How does a small helical protein grip a surface crowded with negative charge? This site on the divalent-cation tolerance protein CutA, from Actinomycetota, mixes carboxylates with aromatic rings, small helical side chains and exposed backbone. A binder must accommodate all of these while competing with water for every polar group.

Target sequence: MRDMERQVVEMQITCGSEAEATTIADALVERRLAACVQALPIRSTYRWQGAIERDDELLLLVKTVAARIDDVCATVHELHSYDVPALTVVEVAGGSDDYLDWVRTETS

Starting 82-residue minibinder: DERRRRLVERFRAIFERLAKTPEERELGEFIAEVLERWAAEEITAEEAMALVRREADRRGLADHPLAKDAFKGFEKFERGGR

The two are predicted to dock like this:
């Protein structure tokens, strides 16, 4: 394992609207907290107050490095409408070297 | 309350970034004013959504991301949702 702070991660952030997703994605790239943010429409199913709820949402896949996780979280909390937004971190176990190096370069 | 004020401030941040044309700015300003009245508890979320929908329809912007964001925000606030 290389330096833990240079570890490429994919942060997964659920947004309630296209406007929210776009604003968060743009802010993350502009602030150099993410190299790339991909947005996918998703259908969410979850239990809430005893009932099964279903929502159409957007999933952001944020390519960044471990050193930036806290700053990404802070930006998301600034701009997100949910009190407790869904935000998880997945370590990237591998990939093409040029792509991973690019991610490190654009988040430096 | 604090939750309502946070949503107003968040909407303003989104609106300032997304509105590019005079028409979009006017819609965003209208929505922000409706949100302020809702945050002050002068109107209910249902009344706020009706005002926003009527104005967005009048402007031909009912499908605009700013209007959709406002509707989703009210919906999630009422449910206290994830």
């Amino acid at each position: 394992m290389r330096d833990m702070e240079r570890q490429v991660v994919e942060m997964q952030i659920t947004c309630g609207s296209e406007a929210e997703a776009t604003t968060i994605a743009d802010a993350l790239v502009e602030r150099r907290l993410a190299a790339c943010v991909q947005a996918l429409p998703i259908r969410s199913t979850y239990r809430w107050q005893g009932a099964i709820e279903r929502d159409d949402e957007l999933l952001l896949l944020v390519k960044t490095v471990a050193a930036r996780i806290d700053d990404v979280c802070a930006t998301v909390h600034e701009l997100h409408s949910y009190d407790v937004p869904a935000l998880t971190v997945v370590e990237v176990a591998g990939g093409s070297d040029d792509y991973l190096d690019w991610v490190r370069t654009e988040t430096s | 309350d604090e939750r309502r004020r946070r949503l107003v401030e968040r909407f303003r941040a989104i609106f300032e970034r997304l509105a590019k044309t005079p028409e979009e700015r006017e819609l965003g300003e209208f929505i922000a004013e409706v949100l302020e009245r809702w945050a002050a508890e002068e109107i209910t979320a249902e009344e706020a959504m009706a005002l926003v929908r009527r104005e967005a329809d009048r402007r031909g912007l009912a499908d605009h991301p700013l209007a959709k964001d406002a509707f989703k925000g009210f919906e999630k606030f009422e449910r206290g949702g994830r």

All structures and binding effects here are predicted by computation, not measured in a laboratory. The binder meets the target mainly through helices 1 and 4. Each trial mutates the reference, the best design so far, and is compared with it.

## Trial 1: R17H

What does R17H do to binding?

Prediction: It enhances binding. In helix 1, the binder's Arg17 lies against target Thr23 and forms a salt bridge with Glu30. Histidine gives up that bridge, keeps Thr23, and both packs against and hydrogen-bonds to Asp26. A compact polar ring seems to suit this helical face better than a long, flexible cation. This variant becomes the reference.

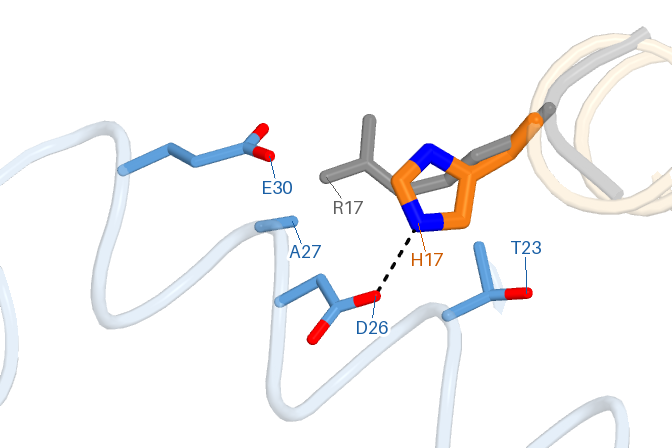
R17H near target Thr23, Asp26 and Glu30, with the old side chain gray, the new one orange and target residues blue. Each close-up shows one of several predicted models, with close polar atoms joined by dashes; the text goes by what most predictions agree on, which may be fewer bonds.

## Trial 2: A13N/R82K

Does A13N/R82K hurt or help binding?

Prediction: It hurts. In helix 1, Asn13 rests on target Leu79, which alanine only grazes. At the binder's tail, Lys82 keeps arginine's contacts with target Trp48, Tyr82 and Glu57 and adds Tyr46. These contacts do not explain the decline, and both mutations are dropped.

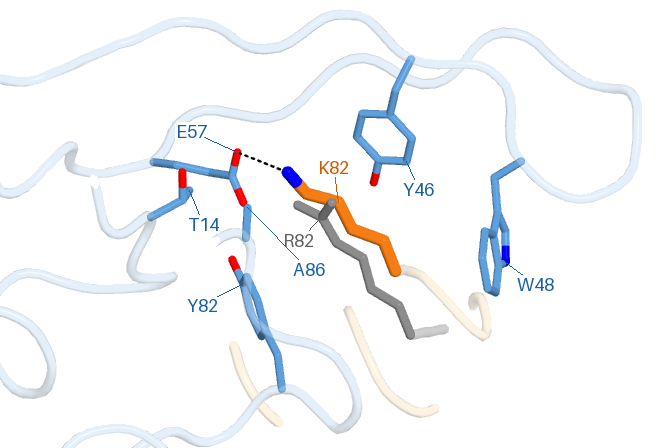
R82K near target Tyr46, Trp48, Glu57 and Tyr82.

## Trial 3: R10E

If R10E were made, would binding suffer?

Prediction: Yes, severely, and no reliable bound structure emerges. The binder's Arg10, in helix 1, pairs with target Glu20, hydrogen-bonds to the Leu79 backbone and lies along Leu79, His80 and Ser81. Glutamate cannot donate that bond and would probably repel Glu20. Arg10 stays.

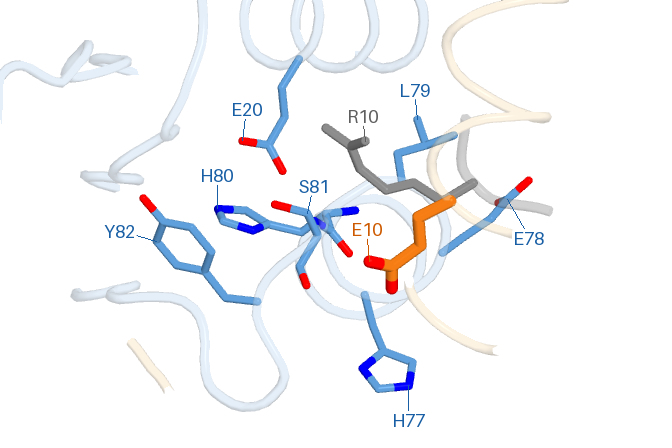
R10E near target Glu20, Leu79, His80 and Ser81.

## Trial 4: I14F

Would I14F help or hurt the interaction?

Prediction: It would hurt greatly, leaving the binder's placement uncertain. Its Ile14, a turn beyond Arg10, fits against target Ala19, Glu20 and Thr23. Phenylalanine is also hydrophobic, so the likely trouble is a ring too bulky for this spot. Ile14 stays.

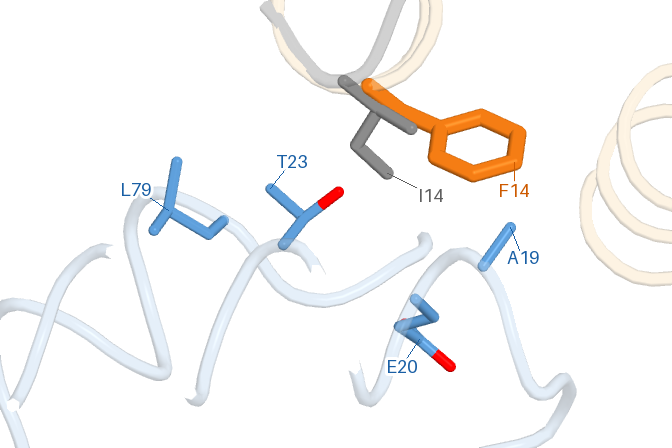
I14F near target Ala19, Glu20 and Thr23.

## Trial 5: R10L

Is R10L a gain, a loss or neutral for binding?

Prediction: A large loss, with no dependable complex. Leucine brings no repelling charge, but it cannot replace arginine's bonds to target Glu20 and the Leu79 backbone. Together with R10E, this suggests that the site needs arginine's reach and polar head. The reference stands.

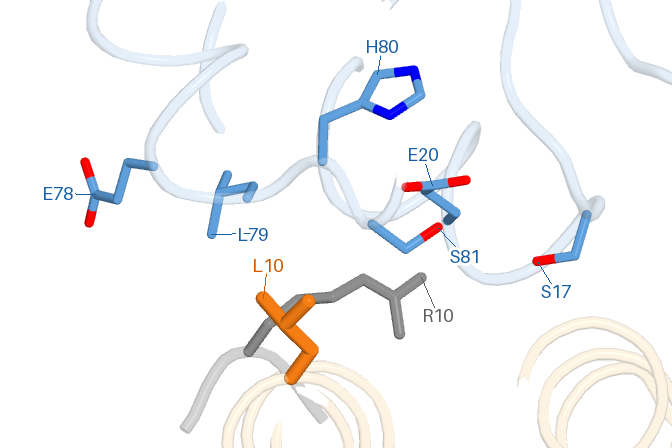
R10L near target Glu20, Leu79 and Ser81.

## Trial 6: R6Q/K68F

Is binding lost with R6Q/K68F?

Prediction: Yes, it declines sharply, and the arrangement becomes uncertain. In helix 1, the binder's Arg6 hydrogen-bonds to the backbone of target His80 and Ser81 and pairs with Asp83. Lys68, in helix 4, has no stable target partner. Losing arginine's bonds or adding an exposed ring could be responsible, and neither mutation is kept.

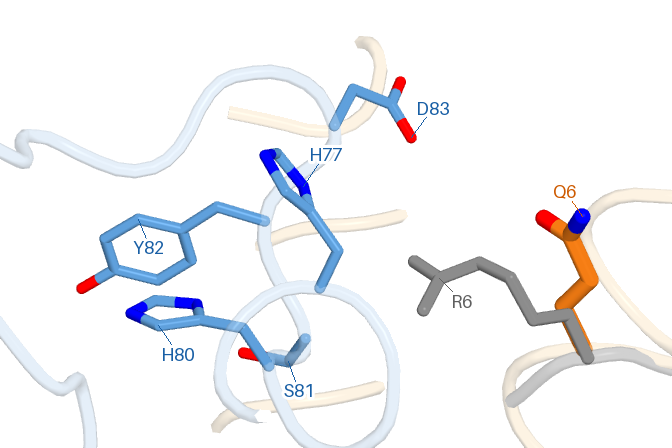
R6Q near target His80, Ser81 and Asp83.

## Trial 7: R3E/D69K

What does R3E/D69K do to binding?

Prediction: It greatly impairs binding, with no trustworthy fit. Near the start of helix 1, R3E reverses the charge that pairs with target Asp83. In helix 4, the binder's Asp69 hydrogen-bonds to target Ser17 and touches Ala19, despite the like charge of nearby Glu20. Lysine might complement Glu20, but cannot accept a hydrogen bond as aspartate can. Either reversal could be at fault, and both are discarded.

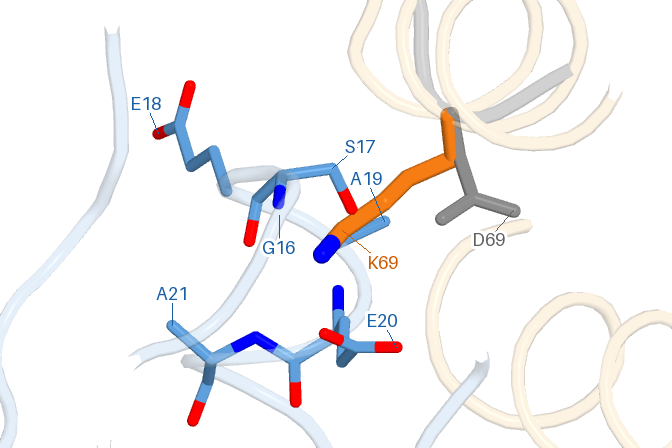
D69K, laid onto the earlier design's pose, near target Ser17, Ala19 and Glu20.

## Trial 8: D69F/G81A

Does D69F/G81A hurt or help binding?

Prediction: It hurts badly, and no convincing complex forms. Phenylalanine puts a large nonpolar ring where the binder's Asp69 bonds to target Ser17. Gly81, in the tail, only brushes target Trp48, though alanine could restrict the backbone there. The reference is unchanged.

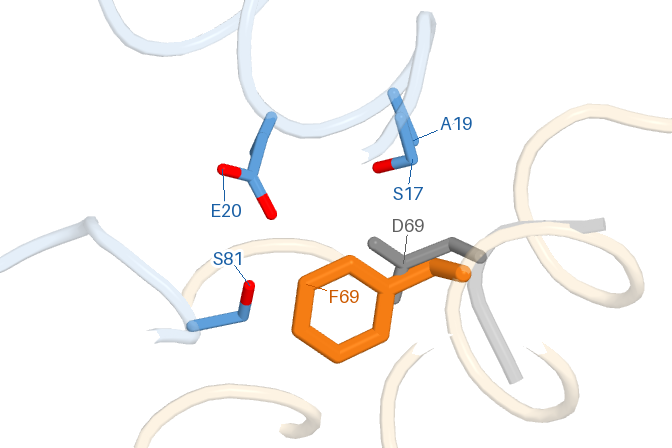
D69F near target Ser17, Ala19 and Glu20.

## Trial 9: D69F/K76D

If D69F/K76D were made, would binding suffer?

Prediction: Yes, heavily, again without a reliable structure. In helix 4, the binder's Lys76 pairs with target Asp55, hydrogen-bonds to Tyr46 and rests on Tyr82. Aspartate would probably repel Asp55. Every variant lacking Asp69 fares poorly, which suggests that it matters, but each carries a second mutation. This pair is dropped too.

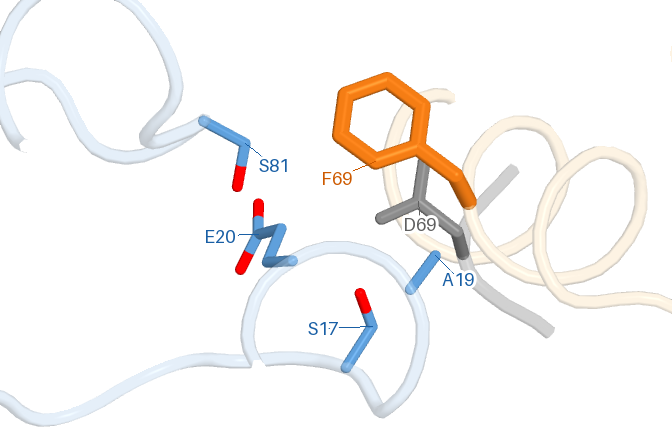
D69F beside target Ser17, Ala19, Glu20 and Ser81.

## Trial 10: R6H/G80D

Would R6H/G80D help or hurt the interaction?

Prediction: It would help greatly. The binder's His6 keeps the hydrogen bond to the target's His80 backbone, while the salt bridges from positions 3 and 6 to Asp83 disappear. At the end of helix 4, Asp80 packs against target Trp48, which glycine scarcely reaches, although it also approaches the like charge of Glu53. The new packing may contribute, but the credit belongs to the pair. Both mutations enter the reference.

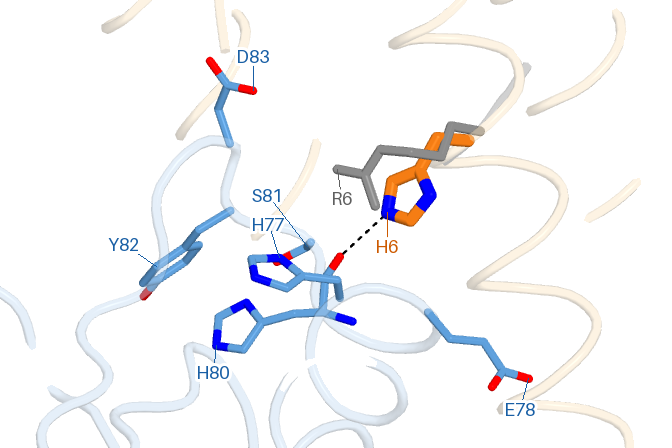
R6H near target His80, Ser81 and Asp83.

## Trial 11: H17R/D80G

Is H17R/D80G a gain, a loss or neutral?

Prediction: A large loss. The binder's Arg17 regains target Glu30, but loses Asp26 and comes near the positive Arg31. Gly80 trades side-chain packing on target Trp48 for a backbone hydrogen bond. The result agrees with the preference for histidine in trial 1 and hints that Asp80 helps too. His17 and Asp80 remain.

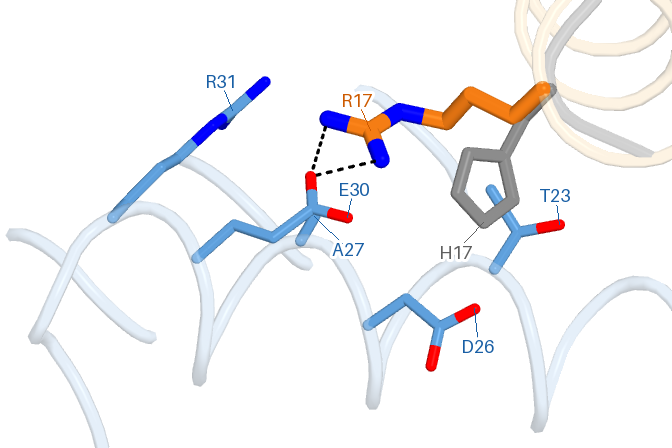
H17R near target Asp26, Glu30 and Arg31.

## Trial 12: H6R/R10E

Is binding lost with H6R/R10E?

Prediction: Yes, it falls steeply, with no dependable placement. The binder gives up His6, which bonds to the target's His80 backbone, and again presents an acid where Arg10 meets Glu20. R10E is very damaging alone, so we learn little about position 6. The reference stands.

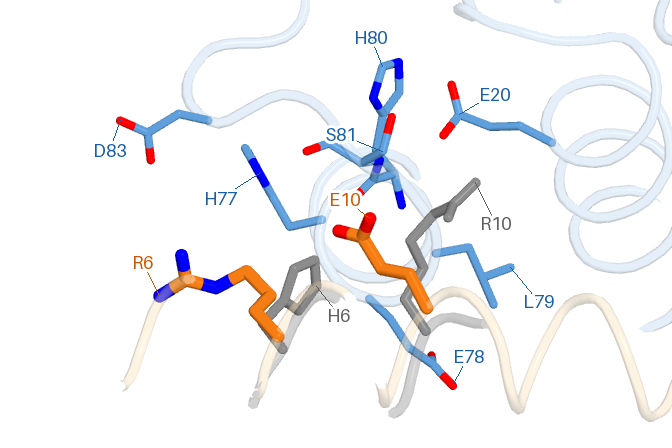
H6R/R10E, laid onto the earlier design's pose, near target Glu20, Leu79, His80 and Asp83.

## Trial 13: H17M/K76N

What does H17M/K76N do to binding?

Prediction: It impairs binding. The binder's Met17 touches target Thr23 and Ala27 but loses the hydrogen bond to Asp26. Asn76 loses target Asp55 and Tyr46 and hardly reaches Tyr82, while the binder's Asp80 leaves Trp48. New contacts from Arg79 and Arg82 apparently fail to compensate. Neither mutation is kept.

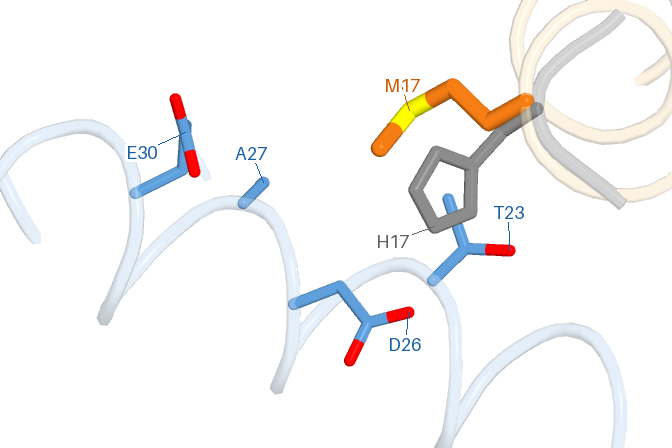
H17M near target Thr23, Asp26 and Ala27.

## Trial 14: K76I/D80E

Does K76I/D80E hurt or help binding?

Prediction: Neither. The binder's Ile76 still rests on target Tyr82 but lacks lysine's bonds to Asp55 and Tyr46, and Glu80 only skims Trp48 and Gln49. Meanwhile, the binder's Arg79 and Arg82 gain hydrogen bonds to target Trp48 and Tyr46, respectively, and Lys72 loses its bonds to the target backbone. The Asp55 salt bridge therefore seems dispensable in this combination. With no clear advantage, the pair is set aside.

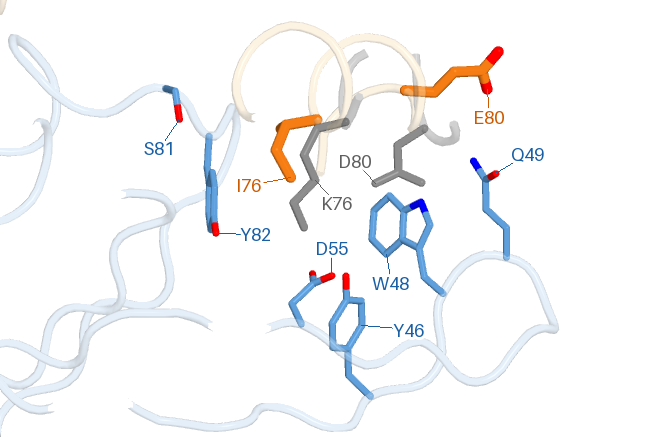
K76I/D80E near target Tyr46, Trp48, Asp55 and Tyr82.

## Trial 15: A13L/R82I

If A13L/R82I were made, would binding suffer?

Prediction: No, it would improve. The binder's Leu13 covers target Glu78 and Leu79, where alanine makes only a glancing contact. Ile82 gives up arginine's contacts with target Ser81 and Tyr82 and finds no lasting partner, while the binder's Arg79 settles on Trp48. Nonpolar packing at position 13 is a plausible cause, especially as the Asn13 variant fares worse, but neither is tested alone. Both mutations join the reference.

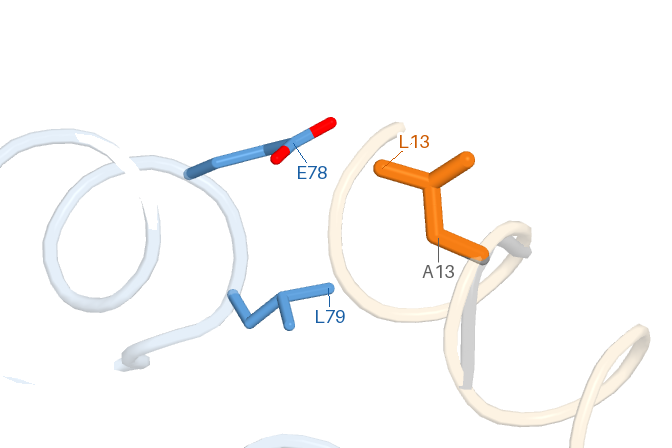
A13L near target Glu78 and Leu79.

## Trial 16: K76Y

Would K76Y help or hurt the interaction?

Prediction: It would hurt greatly. The binder's Tyr76 keeps the packing on target Tyr82 and replaces the Asp55 salt bridge with hydrogen bonds to Asp55, Glu57 and Tyr82. These contacts do not explain the drop. Lost charge alone is an unconvincing reason, since the Ile76 variant holds steady, so the ring's bulk may be involved. Lys76 stays.

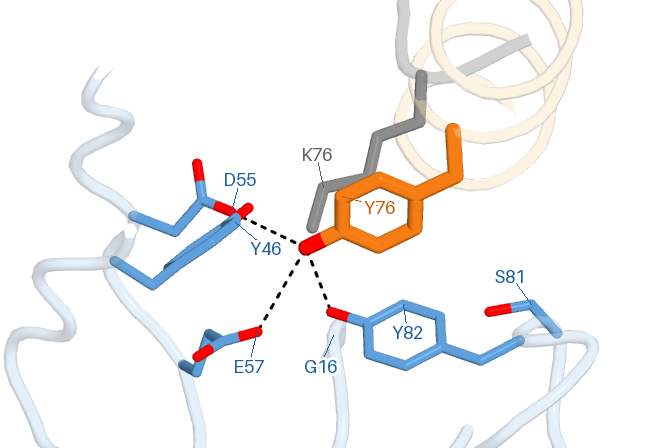
K76Y near target Asp55, Glu57 and Tyr82.

## Trial 17: R79K

Is R79K a gain, a loss or neutral?

Prediction: A loss. In helix 4, the binder's Arg79 hydrogen-bonds to target Tyr46 and lies on Trp48. Lysine instead pairs with Glu53 and Asp55 and bonds to Trp48 through its backbone, while the binder's Asp80 loses its hydrogen bond to that residue. Arginine's flat guanidinium group probably suits these aromatics better, even at the cost of salt bridges. Arg79 stays.

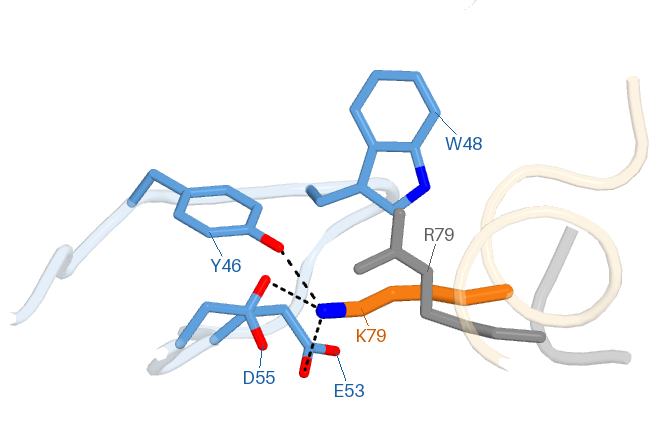
R79K near target Tyr46, Trp48, Glu53 and Asp55.

## The resulting design

The best design is the trial 15 variant, which carries R6H/A13L/R17H/G80D/R82I. It is predicted to bind far better than the starting design, and its modelled interface is a confident one.

Final sequence: DERRRHLVERFRLIFEHLAKTPEERELGEFIAEVLERWAAEEITAEEAMALVRREADRRGLADHPLAKDAFKGFEKFERDGI

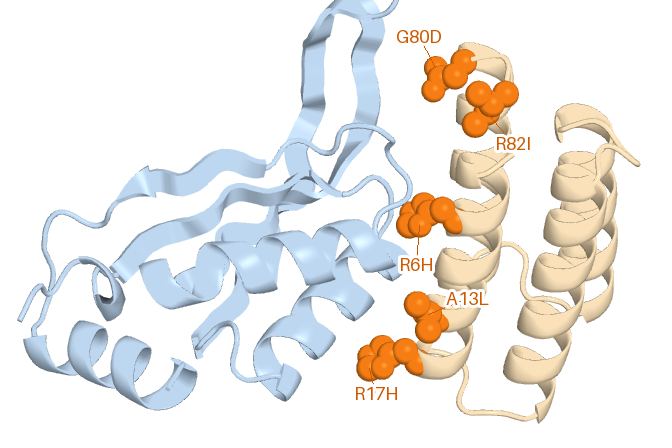
The final complex, with the target pale blue, the binder pale orange and side chains that differ from the start as orange spheres.

## What this target wants

On binder helix 1, the predictions favor Arg10 to reach target Glu20 and the Leu79 backbone, Ile14 against Ala19 and Thr23, and a compact hydrogen-bonding histidine at 17 for Asp26. They also favor His6 at the target's His80 backbone and nonpolar Leu13 over Leu79, though each arrives with a partner mutation.

On binder helix 4, they favor keeping Asp69 beside target Ser17, lysine or possibly isoleucine at 76 against Tyr82, and Arg79 with Asp80 around Trp48. Only Arg79 and Lys76 are tested singly among these. The binder's Lys72 bonds to the target backbone at Gly16 and Asp56 but is never varied.

The predictions argue against glutamate or leucine at binder position 10, large aromatic rings at 14 or 76, and lysine at 79. Acidic as this site is, they favor side chains that fit their immediate neighbors over simply adding salt bridges.